User: The target is a bacterial transcriptional regulator of the ArsR family.

Target sequence: MIIDHREATLARQCGHPCLEQVRLGDVLAALSDPVRLSIMCALSDGEERAWGDFCEPVAKSTLSHHMKVLREAGLIVTRHEGTRCFVRRRDEVDEIYPDLVSTVLSLAHRERNAKEGA

Starting nanobody, numbered sequentially along its chain: QVQLVESGGGLVQAGGSLRLSCTASGRTSSILFMAWFRQAPGKEREFLATVFQYVAYTYYMDSVKGRFTISRDKGKNTVYLQMDSLKPEDTAVYYCTAAAFDPDGRSYWGQGTQVTVSS

Every structure and binding outcome here is a computed prediction, not a measurement.

The first trial is Y59L, in CDR2. Is binding up, down or flat?

Reply: Up, in the prediction. Binder Y59 lies against target V58, A59 and K60, whereas leucine rests on target P57, which binder F33, F47 and T50 now also reach. The smaller side chain may let that proline settle closer. Y59L is carried forward.

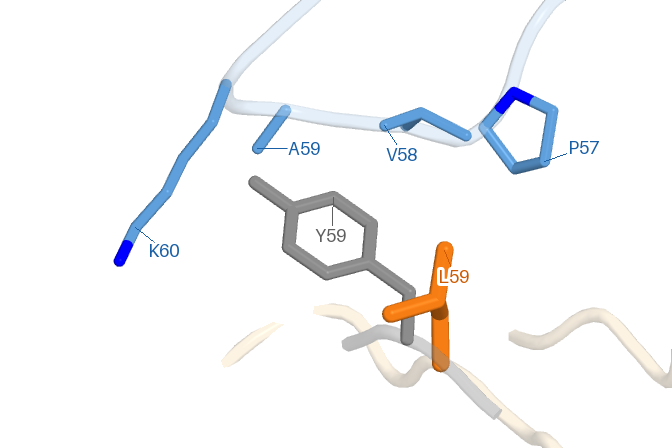
Y59L beside target P57, V58, A59 and K60, with the old side chain gray, the new one orange and target residues blue. The close-ups each come from a single predicted structure, whose polar contacts are dashed; a bond that most other predictions lack is treated as absent in the text.

User: My colleague thinks Y54Q, in CDR2, binds more poorly than the best design so far. Is that true?

Reply: No, predicted binding is comparable. Glutamine keeps the tyrosine's contacts with target C41 and A42, touches S38 and hydrogen-bonds to H109. The added polar contact may offset losing the ring. The binder keeps Y54.

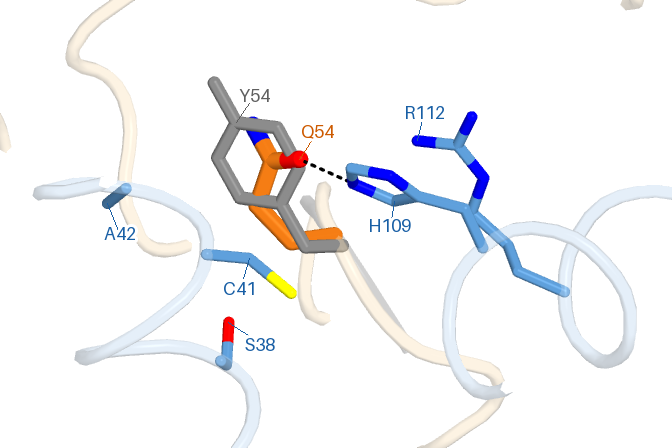
Y54Q with target S38, C41, A42 and H109.

User: Good or bad for binding: A56P, in CDR2?

Reply: Neither, as modeled. Alanine and proline both sit against target R112 and K115, so the more rigid residue finds no new partner. A56 stays.

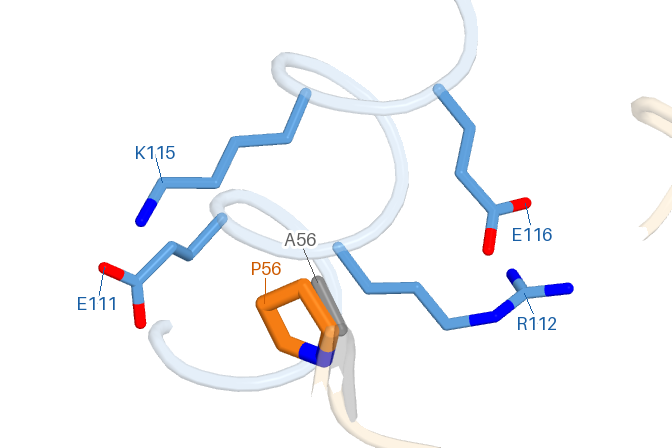
A56P near target R112 and K115.

User: Real talk, is L59I in CDR2 with P103L in CDR3 bad news?

Reply: No, good news: predicted binding rises. Isoleucine only grazes target P57, where leucine packs, and binder position 103 keeps its backbone hydrogen bond to target R84. These contacts don't explain the gain, and neither mutation can be credited alone. Both are carried forward.

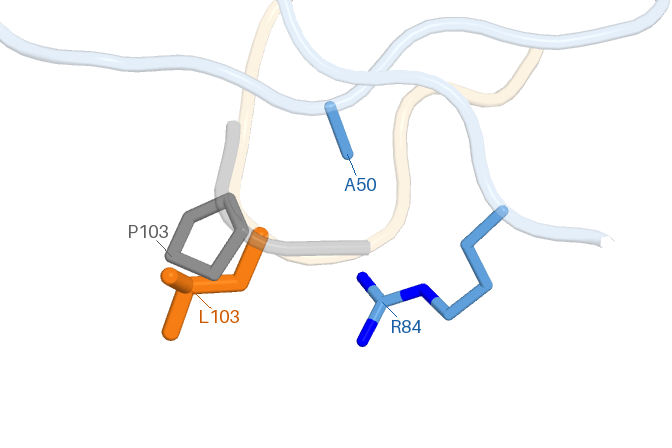
P103L with target A50 and R84.

User: So if I introduce Y54F in CDR2 and D102P in CDR3, does binding go down?

Reply: Yes, it is predicted to drop sharply. Phenylalanine still contacts target C41 and A42. Binder D102's backbone hydrogen bond with target A50 gives way to simple packing, the pose shifts, and binder F33 and F47 leave target P57. Proline has no backbone NH to donate, a plausible cause, though the missing tyrosine hydroxyl may also matter. Neither mutation is kept.

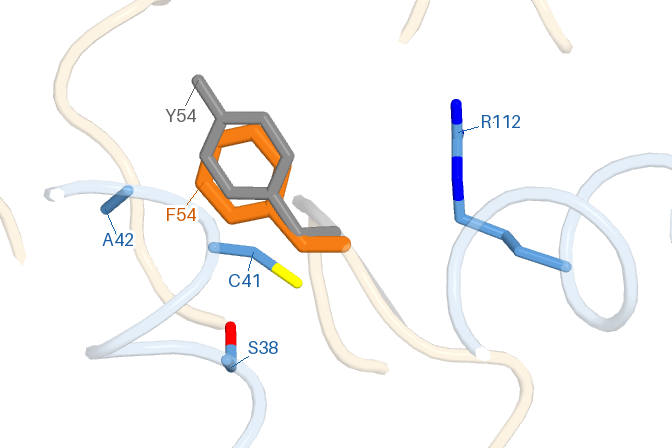
Y54F with target S38, C41, A42 and R112.

User: Up, down or flat after R27K, in CDR1?

Reply: Flat, by the prediction. Either side chain puts a positive charge near target R49, so any repulsion presumably remains. R27 stays.

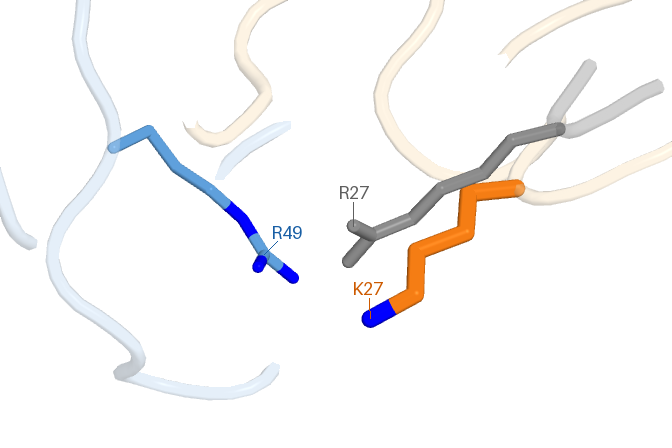
R27K near target R49.

User: My colleague expects A99V with F101Y, both in CDR3, to weaken binding. Does it?

Reply: Yes, predicted binding is far worse, and there is no reliable pose to inspect. Beforehand, binder A99 touches target F54, while binder F101 nestles among target I39, A42, L43, R49, W51, F54 and M67. Extra bulk or a hydroxyl may fit poorly in this largely hydrophobic pocket. Both mutations are dropped.

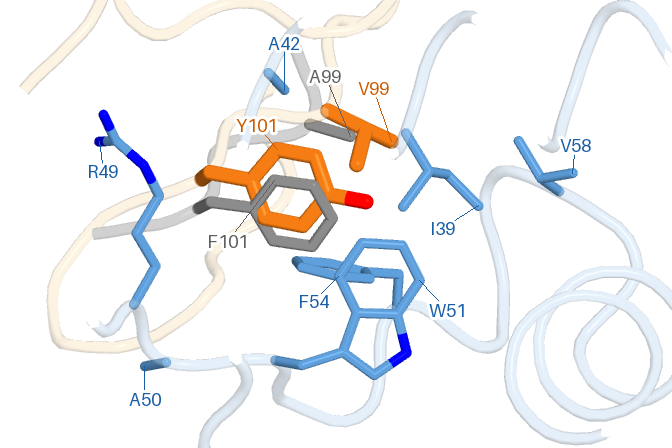
F101Y and A99V with target I39, A42, R49, W51 and F54.

User: Is F33A in CDR1 with Y57F in CDR2 good or bad for binding?

Reply: Good, as computed. Binder F33 contacts target C55 and P57, while alanine has no steady partner. Binder F57 covers target P34 and V35 just as the tyrosine does. Elsewhere, binder L32 reaches target V58, binder Y54 gains a backbone hydrogen bond to target S38, and binder G105 switches its backbone bond from target G52 to D53. Removing a bulky ring may let the surfaces fit more closely. This becomes the best design so far.

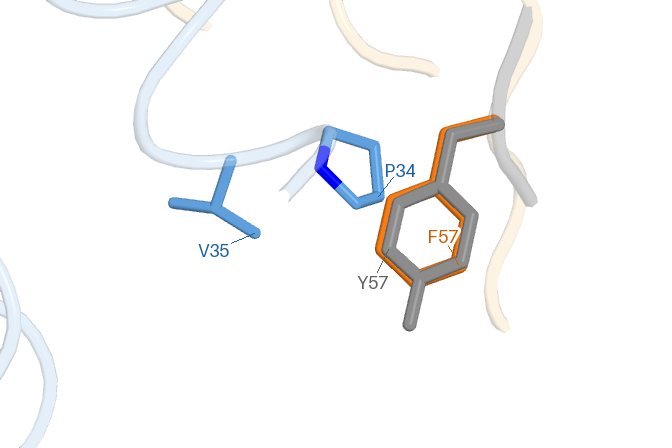
Y57F with target P34 and V35.

User: Frankly, is Y54F with I59Y, both in CDR2, bad news?

Reply: Yes, predicted binding suffers badly. Binder position 54 keeps target C41 and A42 but loses H109 and S38, including the backbone hydrogen bond. Binder position 59 moves from target P57 to V58. Tyrosine may be too large there, as the first trial suggests, but the two effects aren't separated. Neither is kept.

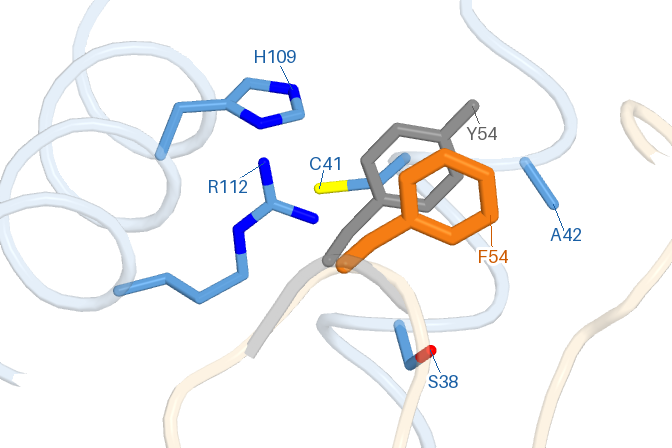
Y54F with target S38, C41, A42 and H109.

User: If I pair I59Y with F57G instead, also in CDR2, does binding fall?

Reply: Yes, steeply, in the prediction. Glycine has no side chain to replace the ring on target P34 and V35, and the tyrosine trades target P57 for A59. Two hydrophobic contacts probably suffer together. The best design so far stands.

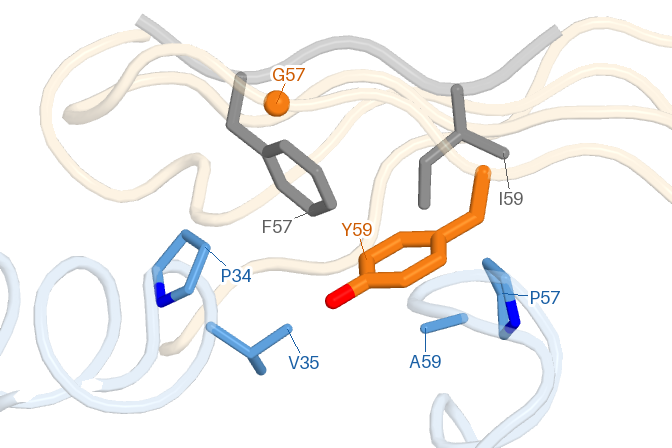
I59Y and F57G with target P34, V35, P57 and A59.

User: R27G in CDR1 plus R106Q in CDR3: up, down or flat?

Reply: Down, as modeled. Binder position 27 has no steady contact either way. Binder R106 rests against target D53, which glutamine only brushes, so losing a positive charge beside that acid may hurt. A new salt bridge from binder D102 to target R49 apparently doesn't compensate. Both arginines stay.

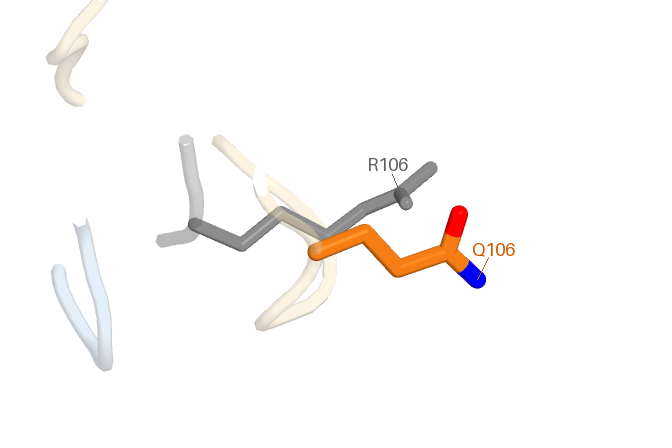
R106Q, with the old binder laid onto the new pose and no target residue close enough to draw.

User: Is my colleague right that L32V in CDR1 with F57T in CDR2 binds more poorly?

Reply: Yes, predicted binding is much weaker. Valine keeps the leucine's contacts with target S38 and I39 but misses V58 and L63. Threonine keeps target P34 but loses V35. Both replacements seem too short to span their hydrophobic patches, and neither is kept.

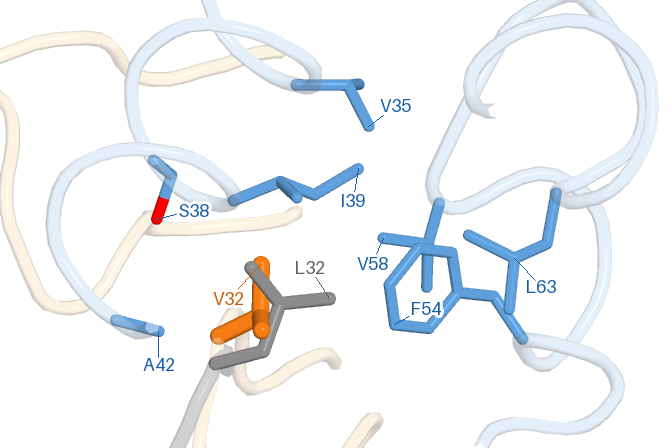
L32V with target S38, I39, V58 and L63.

User: Good or bad: A33F, restoring the CDR1 ring?

Reply: Bad, by the prediction. Unlike alanine, the ring reaches target F54, but binder L32 loses target V58, and binder T50 and I59 lose target P57. This lone reversal supports a benefit from alanine itself, probably because it leaves room for its neighbors to pack. A33 stays.

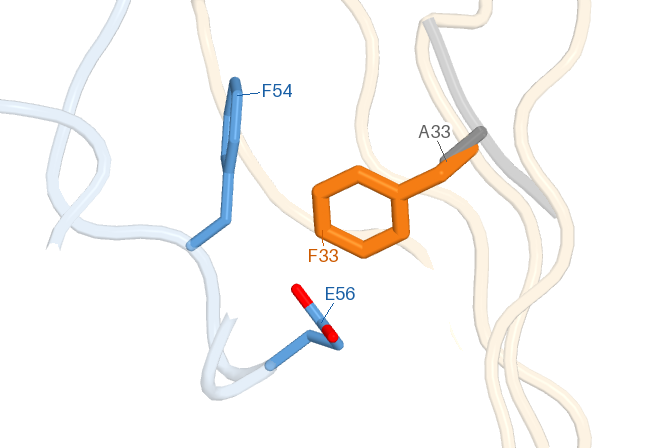
A33F with target F54 and E56.

User: Straight answer, is A100R with F101G, in CDR3, bad news?

Reply: Yes, predicted binding suffers greatly, with no dependable pose. Binder A100 only skims target A50 and F54, whereas binder F101 fills the hydrophobic pocket. Glycine would presumably leave that pocket empty, though the large, charged arginine could also interfere. Both are discarded.

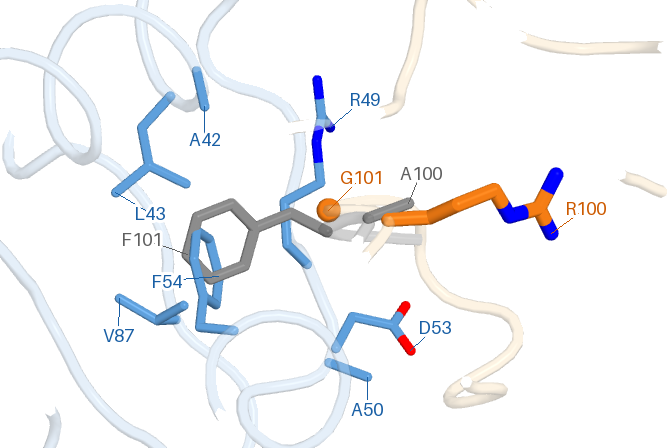
F101G and A100R with target A42, L43, R49, A50, F54 and V87.

User: So if I introduce L32Q in CDR1 and G105H in CDR3, does binding go down?

Reply: Yes, a large drop is predicted, and the binder's placement is uncertain. Glutamine would put a polar group where leucine meets target I39, V58 and L63. Histidine might crowd the glycine's backbone hydrogen bond with target D53. Either could be responsible, and neither is kept.

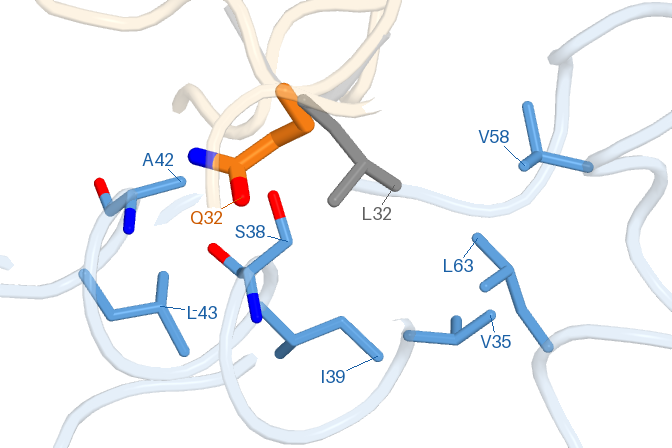
L32Q laid onto the earlier design's pose, with target S38, I39, V58 and L63.

User: Up, down or flat after I31T in CDR1 and G105V in CDR3?

Reply: Far down, as computed. Threonine loses binder I31's faint contact with target A42. Valine loses the glycine's backbone bond with target D53 and hardly reaches that residue. A side chain at 105 may prevent the backbones from meeting, although neither replacement there appears alone. Both mutations are dropped.

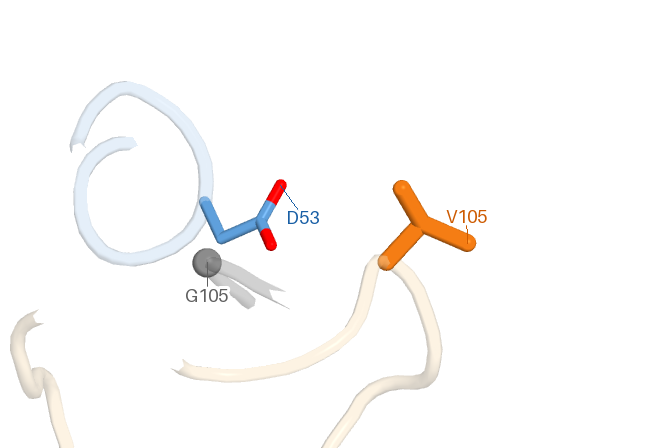
G105V near target D53, with the old binder laid onto the new pose.

User: Which design is best overall?

Reply: The one carrying F33A, Y57F, Y59I and P103L. It is predicted to bind far better than the start, and its interface is modeled with confidence.

Final sequence: QVQLVESGGGLVQAGGSLRLSCTASGRTSSILAMAWFRQAPGKEREFLATVFQYVAFTIYMDSVKGRFTISRDKGKNTVYLQMDSLKPEDTAVYYCTAAAFDLDGRSYWGQGTQVTVSS

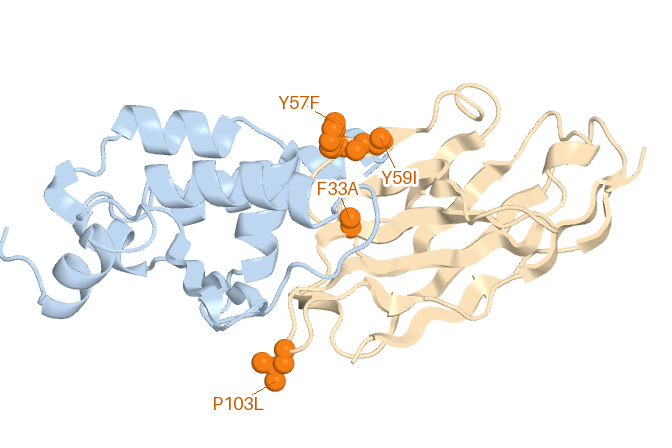
The final complex, with the target pale blue, the binder pale orange and side chains that differ from the start as orange spheres.

User: What does this target want from a binder?

Reply: The predictions favor hydrophobic side chains sized to each patch. Binder F101 fills the pocket around target I39, L43, W51 and F54. Binder L32 spans target I39, V58 and L63, and an aromatic ring at binder 57 covers target P34 and V35. Leucine or isoleucine at binder 59 suits target P57, with a small alanine at binder 33 apparently making room.

They also favor keeping the backbone hydrogen bonds from binder D102 to target A50 and from binder G105 to target D53, with binder R106 alongside. Binder position 54 accepts tyrosine or glutamine, both with polar tips.

On the binder, they argue against bulky rings at 33 and 59. Less certainly, since these mutations come in pairs, they disfavor shrinking 32 or 57, making 32 polar, replacing F101 or G105, and placing proline at 102 or phenylalanine at 54.